The target was a response regulator from Rhizobium, possibly a single domain of the protein.

Target sequence: MAILIVEDNPTNGLILRHLMAKAGSGEIVVCHDPAKALQICKTQSFDLLMVDHMLPGMTGVQFVRLIRSFDDFRDTPIVMVTADTSAEVREEALAAGVNTFLTKPIEALGFTRMMSRLIVTNAPTAAQKTA

Starting nanobody (VHH) binder, numbered sequentially along the chain: QVQLVESGGGSAQPGGSLRLSCAVSGSLSSVRSMGWFRQAPGKQRELVARIIVIIDLSNYADSVKGRFTISRDNGWNTVYLQSNSLKPEDSAVYYCNVFLFDRSERRYVNYWGQGTQVTVSS

Backbone model:
């Protein structure tokens, strides 16, 4: 299970990497720059994307719209991390192709439990499904 | 509001030690990390060490690994930097930092102290 995390703050990146590893993720790539993350996605496949809504140069919603235009990422689960709980942001994100939302600030136990479920459900091959 | 007050700076000989302290007060309910950065004249401010609170992980710049140790009291009211085997290259203004989620502004915020000078002479 390969995970891409797009998060510009180094402390938040370390938190998300640590919690995803505890949730049972395999390879974890953390990218601080959304433009660079798009380039990585042109050459590497991921089984789950985690995208912060507030990124330098573009929003998480804009990033998701771009990534959904890639055939390899048409059905890839995308989790958005946001401080904004408004119906407007949620509707935009759903229309862009976001599947799951996490509200800032990230809380360790709830995050780990949810991600464990998503990792098991979205394992890259049937042979790698584990609890 | 968070307030940060550094102390423990000063002069040291090469190979010497200093212990920096940072008194932290204010609204700390959503703290993500506490730590130390430094800035030498003409250079950018750089990470020295931090504790990532919610995962209990200490993180160090490569230049200080094995020489510096970050710690805190049980109440998170004070963060310490034990700086051993000091080199002239460690001379800088050292800033205490708190990174937290501000629930009223709904964003992550950095708070900085005013800094304490560390000078390592030849």
């Amino acid at each position: 299970m390969a995970i891409l995390i797009v998060e510009d703050n180094p402390t938040n990146g370390l938190i998300l990497r640590h919690l995803m590893a505890k949730a049972g993720s395999g390879e974890i790539v953390v990218c601080h720059d959304p433009a660079k993350a798009l380039q990585i996605c042109k050459t590497q496949s991921f089984d789950l994307l985690m995208v912060d809504h507030m990124l330098p140069g573009m929003t998480g919603v804009q990033f998701v719209r771009l990534i959904r235009s890639f055939d390899d990422f048409r059905d890839t689960p995308i989790v958005m991390v946001t401080a904004d709980t408004s119906a407007e942001v949620r509707e935009e994100a759903l229309a862009a192709g976001v599947n799951t939302f996490l509200t800032k600030p990230i809380e360790a136990l709830g995050f780990t439990r949810m991600m464990s479920r998503l990792i098991v459900t979205n394992a890259p091959t049937a042979a790698q499904k584990t609890a | 509001q968070v307030q940060l007050v550094e102390s423990g700076g000063g002069s040291a000989q090469p190979g010497g030690s200093l212990r920096l302290s940072c008194a932290v007060s204010g609204s700390l309910s959503s703290v993500r990390s506490m730590g130390w950065f430094r800035q030498a004249p003409g250079k950018q401010r750089e990470l020295v060490a931090r504790i990532i609170v919610i995962i209990d992980l200490s993180n160090y710049a490569d230049s200080v690994k094995g020489r510096f140790t970050i710690s805190r009291d049980n109440g998170w009211n004070t963060v310490y930097l034990q700086s051993n085997s000091l080199k002239p290259e460690d001379s800088a203004v050292y800033y205490c930092n708190v990174f937290l989620f501000d629930r009223s502004e709904r964003r992550y915020v950095n708070y900085w102290g005013q800094g304490t000078q560390v000078t390592v002479s030849s």

All structures and binding effects described here were computed, and none was measured.

The first variant changed the binder's arginine 32 to glutamine and serine 33 to leucine in CDR1, and isoleucine 54 to leucine in CDR2. It was strongly disfavored by the calculation relative to the starting design, which remained the baseline. Arg32 had rested against target Ile15 and Pro105 and hydrogen-bonded to the Ile106 backbone. Ser33 had grazed target Thr11, and Ile54 had touched Ile15. The variant could not be placed reliably on the target, and no individual substitution could be blamed.

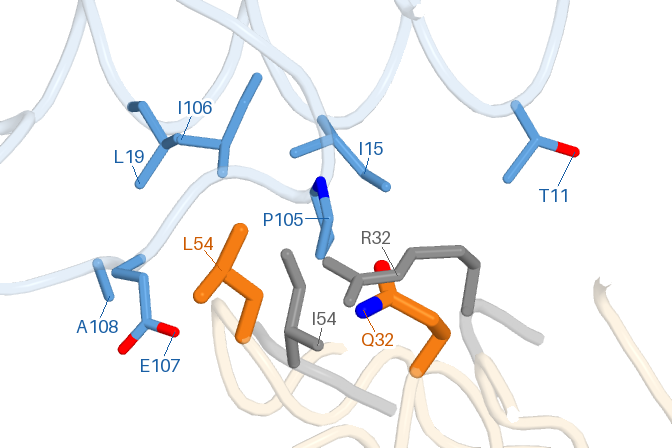
Arginine 32 to glutamine and isoleucine 54 to leucine near target Ile15, Pro105 and Ile106, with old side chains in gray, new ones in orange and target residues in blue. Dashes in these pictures mark polar contacts in a single prediction; the discussion ignores those that don't recur across predictions.

Changing phenylalanine 101 to isoleucine in CDR3 made the binder far less likely to bind, by the model. The ring had lain against target Ala83, Lys104 and Pro105, and with isoleucine no dependable binding geometry emerged. Both side chains are hydrophobic, so the patch probably needed the reach or flat face of phenylalanine as well.

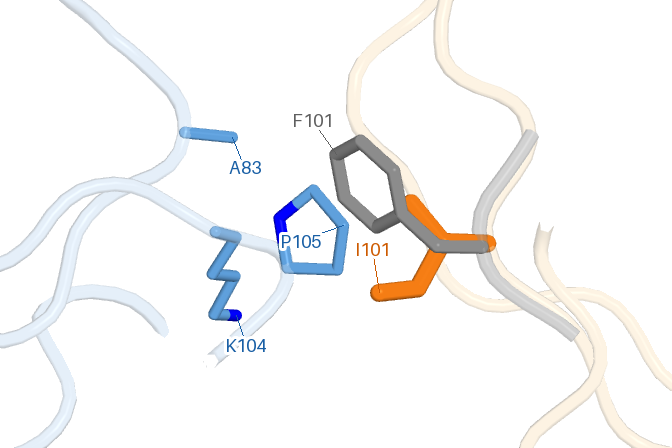
Phenylalanine 101 to isoleucine, overlaid on the baseline pose beside target Ala83, Lys104 and Pro105.

Arginine 32 to proline, phenylalanine 99 to leucine and phenylalanine 101 to tryptophan were together predicted to be very harmful. Phe99, in CDR3, had covered target Asn9, Thr11 and Asn12. Proline could have distorted CDR1, and tryptophan could have been too large for the Pro105 patch, but the modelled complex was too uncertain to test either idea.

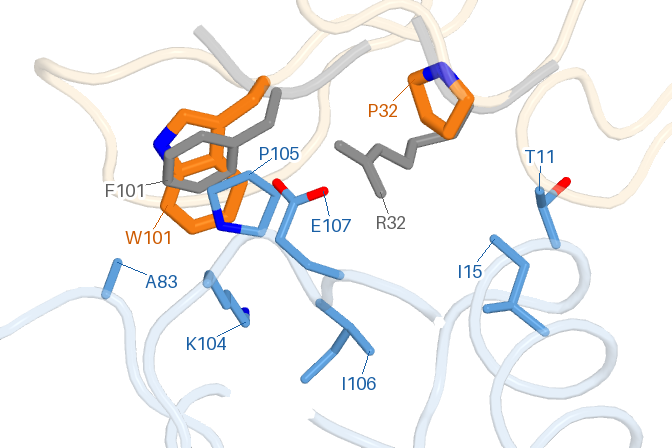
Arginine 32 to proline and phenylalanine 101 to tryptophan, overlaid on the baseline pose near target Ile15, Ala83 and Pro105.

Arginine 32 to asparagine, made alone, was expected to reduce affinity sharply. The model found no convincing placement for this variant. Asparagine is neutral and much shorter than arginine, so it probably could not span the distance to target Pro105 and the Ile106 backbone, and in this background nothing appeared to compensate.

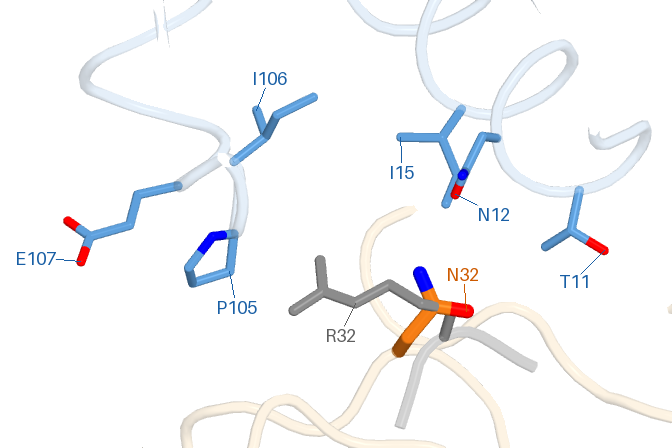
Arginine 32 to asparagine among target Thr11, Asn12, Ile15, Pro105 and Ile106.

A variant changing phenylalanine 101 to proline was far inferior by the score. Its position on the target was unresolved. Like isoleucine, proline lacked the ring that had met target Ala83, Lys104 and Pro105, and it may also have restricted the CDR3 backbone.

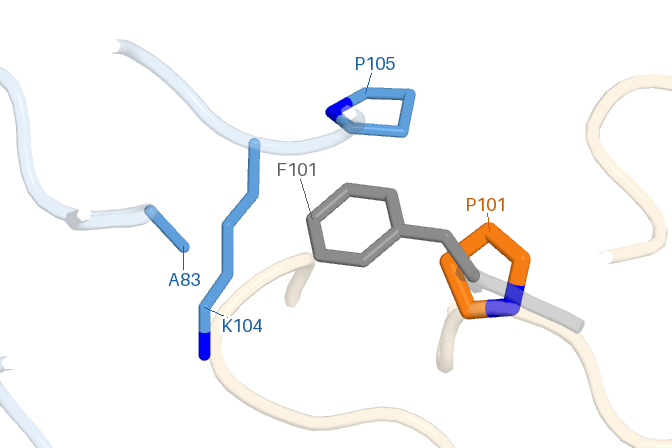
Phenylalanine 101 to proline, overlaid on the baseline pose next to target Ala83, Lys104 and Pro105.

The calculation heavily disfavored the combination of arginine 32 to alanine, phenylalanine 99 to lysine and arginine 106 to valine. The binder's Arg106, in CDR3, had touched target Ala83 and hydrogen-bonded to its backbone. Neither alanine nor valine has a side chain that can replace an arginine's hydrogen bond, and lysine added a charge where Phe99 had met Asn9. With no trustworthy complex, these effects could not be separated.

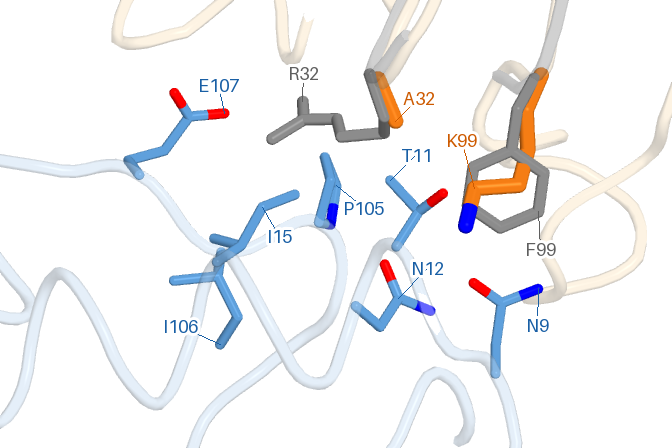
Arginine 32 to alanine and phenylalanine 99 to lysine, overlaid on the baseline pose near target Asn9, Asn12, Ile15 and Ile106.

Three CDR2 substitutions, isoleucine 52 to aspartate, isoleucine 54 to aspartate and asparagine 59 to serine, were jointly expected to reduce affinity greatly. Ile52 had contacted target Leu14 and Ile15, Ile54 had contacted Ile15, and Asn59 had only brushed Leu14. No reliable arrangement was found. Burying carboxylates against this nonpolar helix face would strip them of water without supplying polar partners, a plausible cause of the loss.

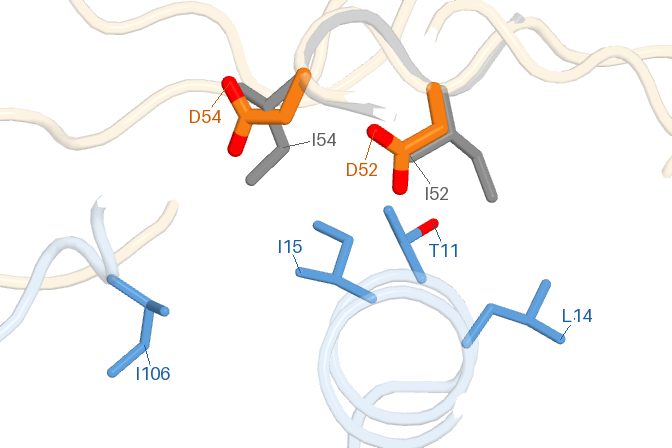
Isoleucine 52 to aspartate and isoleucine 54 to aspartate, overlaid on the baseline pose against target Leu14 and Ile15.

Isoleucine 52 to valine, on its own, was predicted to be helpful, and this variant became the baseline. Where Ile52 had met target Leu14 and Ile15, Val52 met Thr11 and Ile15, while the binder's Asn59 gained a firmer contact with Leu14. Valine is still branched and nonpolar but is one carbon smaller, which may have let CDR2 settle more comfortably against the helix.

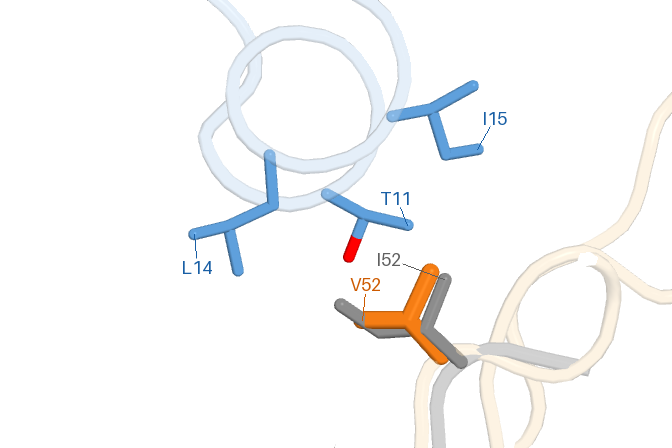
Isoleucine 52 to valine beside target Thr11, Leu14 and Ile15.

On the Val52 baseline, arginine 32 to tyrosine with leucine 57 to asparagine was much less likely to bind, by the model. Arg32 had still touched target Ile15 and bonded to the Ile106 backbone, whereas Leu57, in CDR2, had made only marginal contact with Leu14. A rigid ring may have fitted poorly in place of the flexible arginine, although the uncertain structure left either substitution a possible cause.

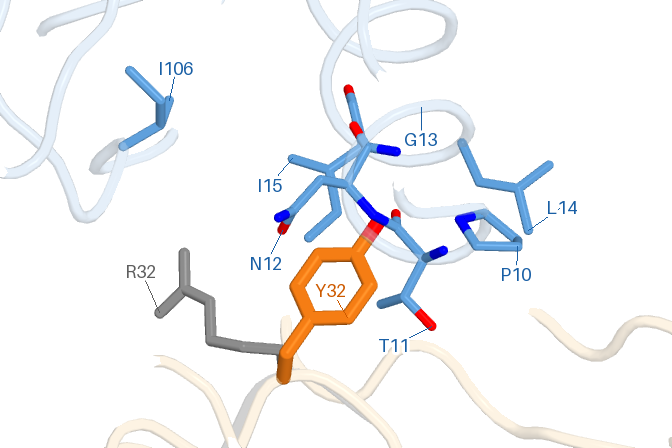
Arginine 32 to tyrosine, overlaid on the baseline pose near target Thr11, Asn12, Ile15 and Ile106.

The next variant combined arginine 32 to tryptophan, arginine 50 to asparagine and isoleucine 54 to valine, and was greatly inferior by the score. The binder's Arg50, in CDR2, had hydrogen-bonded to target Thr11, which asparagine may have been too short to reach. Tryptophan added bulk near Ile15, while valine trimmed another side chain touching that residue. The model gave no credible complex in which to weigh these changes.

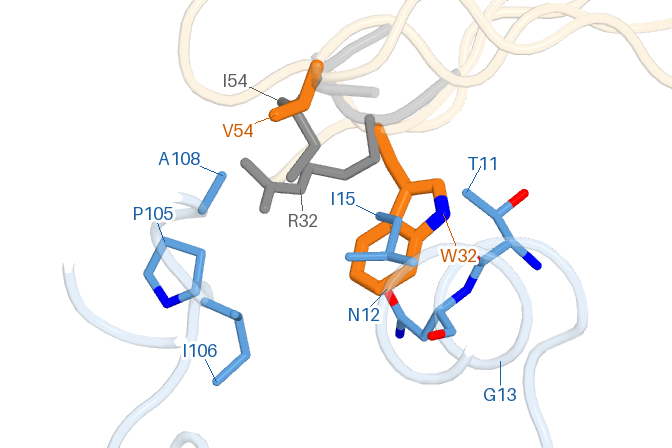
Arginine 32 to tryptophan and isoleucine 54 to valine, overlaid on the baseline pose around target Ile15 and Ile106.

Phenylalanine 99 to glutamate alone was predicted to be severely harmful. In this baseline the ring had rested on target Asn9 and Thr11, and without it the binder's placement became unreliable. In these surroundings, any hydrogen bonding by glutamate apparently did not repay the lost ring contact and the cost of bringing a charge into the interface.

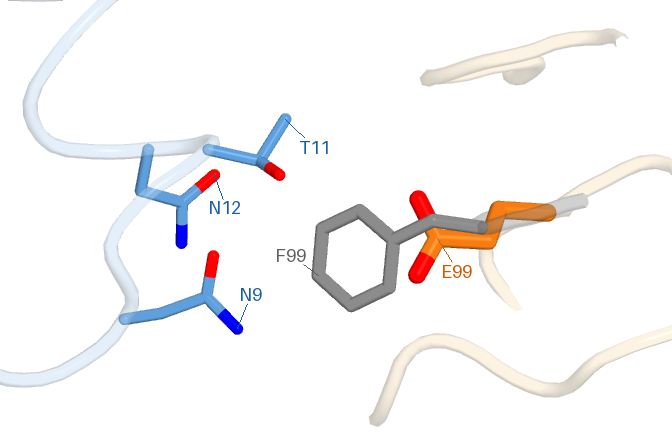
Phenylalanine 99 to glutamate facing target Asn9, Thr11 and Asn12.

Pairing phenylalanine 99 to proline with arginine 103 to lysine was strongly disfavored by the calculation, and no well-defined complex resulted. Proline offered target Asn9 and Thr11 neither a broad ring nor a polar group. Lysine kept the charge of Arg103, a CDR3 residue that had lain against target Pro105. Proline was the more drastic change chemically, but it was not tested alone.

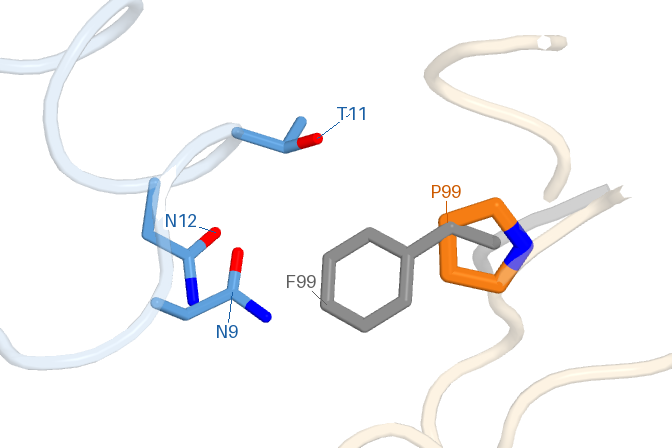
Phenylalanine 99 to proline, overlaid on the baseline pose by target Asn9, Thr11 and Asn12.

A large drop in affinity was expected for serine 33 to arginine, isoleucine 54 to tryptophan and phenylalanine 101 to valine together. Ser33 had by then formed a close, hydrogen-bonded contact with target Thr11. The variant could not be positioned with any certainty. Arginine and tryptophan may have crowded the helix at Thr11 and Ile15, and valine removed the ring whose loss had already been costly in single substitutions.

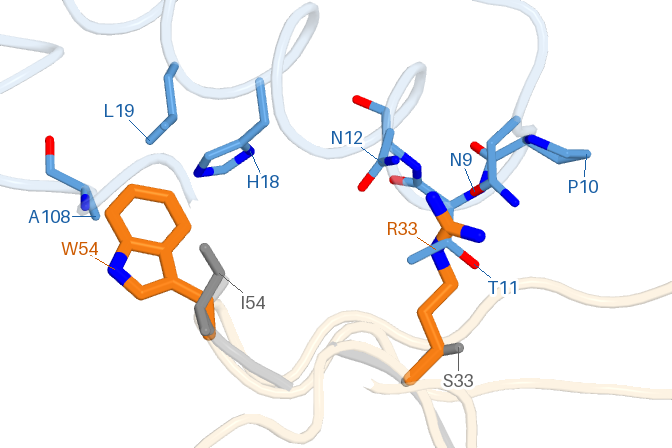
Serine 33 to arginine and isoleucine 54 to tryptophan, overlaid on the baseline pose near target Thr11, His18 and Leu19.

Serine 33 to histidine, isoleucine 55 to alanine and tyrosine 108 to serine gave a design far less likely to bind, by the model. Ile55, in CDR2, had touched target His18. Tyr108, in CDR3, had lain against target Asn12 and Lys104 and hydrogen-bonded to Asn12. Shrinking both probably removed useful surface, while histidine added bulk beside Thr11, though no dependable structure was available to confirm this.

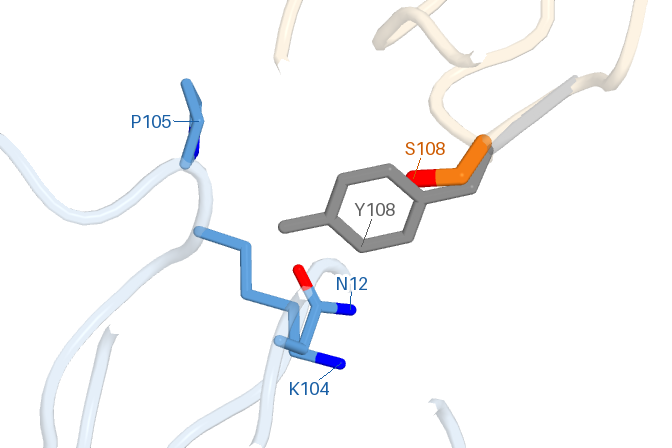
Tyrosine 108 to serine, overlaid on the baseline pose beside target Asn12, Lys104 and Pro105.

Arginine 32 to asparagine, isoleucine 54 to valine and phenylalanine 99 to glutamate were together favored by the calculation, and all were carried into the new baseline. Asn32 gave up the arginine's contacts with target Ile15 and Ile106, instead touching Thr11 and hydrogen-bonding to Asn12. Glu99 replaced the ring contacts at Asn9 and Thr11 with a hydrogen bond to Asn9, and Val54 kept the contact with Ile15.

Asn32 and Glu99 had each been strongly disfavored alone, although Asn32 had been tested before Val52 was adopted. The substitutions therefore seemed to depend on their context. Asn32 and Glu99 may have suited the target's polar Asn9 to Asn12 segment only as a pair, but a contribution from Val54 could not be excluded.

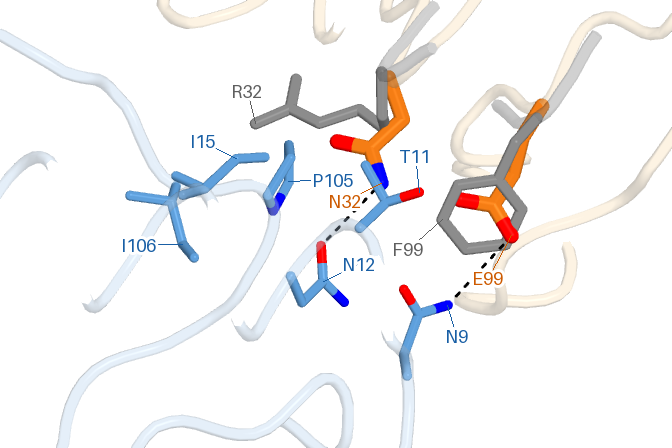
Arginine 32 to asparagine and phenylalanine 99 to glutamate near target Asn9, Thr11 and Asn12.

Against this baseline, asparagine 59 to threonine was inferior by the score and was not kept. Asn59 had rested on target Leu14, which Thr59 only skimmed, and the binder's Arg106 also lost its contact with target Thr85. The shorter, branched threonine probably reached Leu14 less well, and the change in CDR3 suggested a small shift of the whole binder.

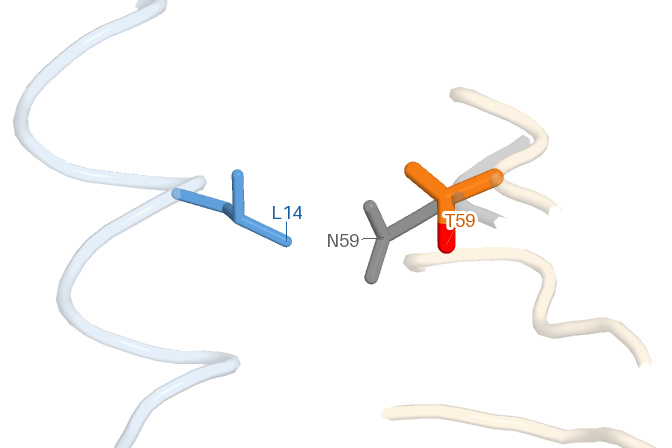
Asparagine 59 to threonine next to target Leu14.

Asparagine 32 to histidine was expected to reduce affinity, so asparagine was retained. His32 preserved both the contact with target Thr11 and the hydrogen bond to Asn12, and the binder's Ser33 gained a contact with Thr11. The contacts thus did not explain the decline.

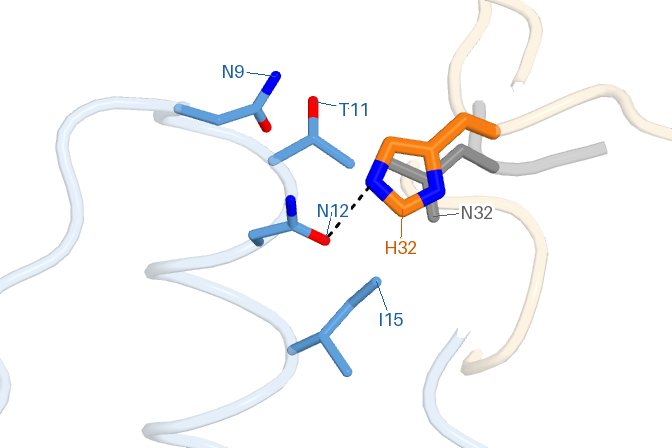
Asparagine 32 to histidine among target Asn9, Thr11, Asn12 and Ile15.

Valine 53 to arginine in CDR2 with leucine 100 to isoleucine in CDR3 was predicted to be helpful, and both were kept. Neither position made a persistent contact with the target before or after. Elsewhere in the binder, Ser33 gained a hydrogen bond to target Thr11, while Asn32 lost its contact with that residue. The benefit was presumably indirect, perhaps through loop shape, and could not be assigned to either substitution.

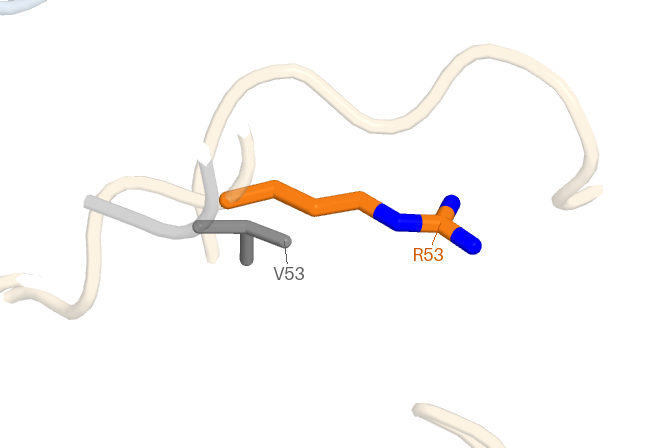
Valine 53 to arginine, with no target residue near enough to be drawn.

This last variant was the best overall. It was far superior to the starting design by the score, and its interface was modelled with confidence. It differed from the start at Asn32, Val52, Arg53, Val54, Glu99 and Ile100.

Final sequence: QVQLVESGGGSAQPGGSLRLSCAVSGSLSSVNSMGWFRQAPGKQRELVARIVRVIDLSNYADSVKGRFTISRDNGWNTVYLQSNSLKPEDSAVYYCNVEIFDRSERRYVNYWGQGTQVTVSS

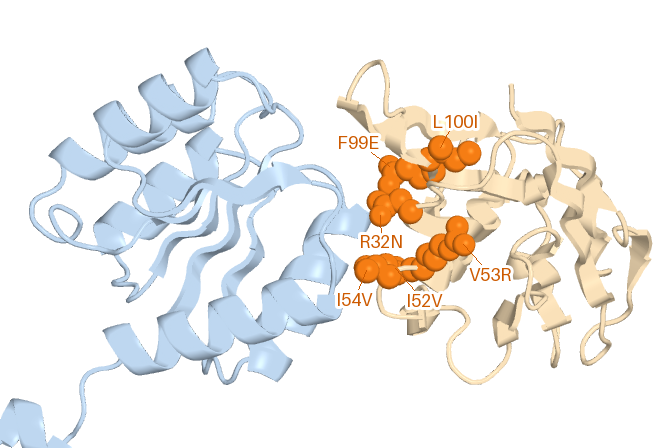
The final complex, with the target in pale blue, the binder in pale orange and side chains that differ from the start as orange spheres.

Overall, the predictions favored a binder that matched three neighboring surfaces of the target. On the largely nonpolar helix face of Leu14, Ile15, His18 and Leu19, they favored modest aliphatic side chains at binder Val52, Val54, Ile55 and Leu57, with Asn59 reaching Leu14. At the target's polar Asn9, Thr11 and Asn12, they favored hydrogen-bonding partners: binder Glu99 for Asn9, Ser33 and Arg50 for Thr11, and Asn32 for Asn12. Across target Ala83, Thr85, Lys104 and Pro105, the preferred design used binder Phe101 against Ala83 and Pro105, Arg106 against Thr85 and bonded to the Ala83 and Lys104 backbones, and Tyr108 between Lys104 and Asn12.

The predictions argued most directly against replacing Phe101 with isoleucine or proline, against histidine at 32 or threonine at 59, and against introducing Asn32 or Glu99 without their accompanying substitutions. Aspartates on the nonpolar helix face, larger side chains at 33, tryptophan at 54, and shortening of Arg50, Ile55, Arg106 or Tyr108 also appeared only in disfavored variants, although always alongside other substitutions, so those cautions were less certain.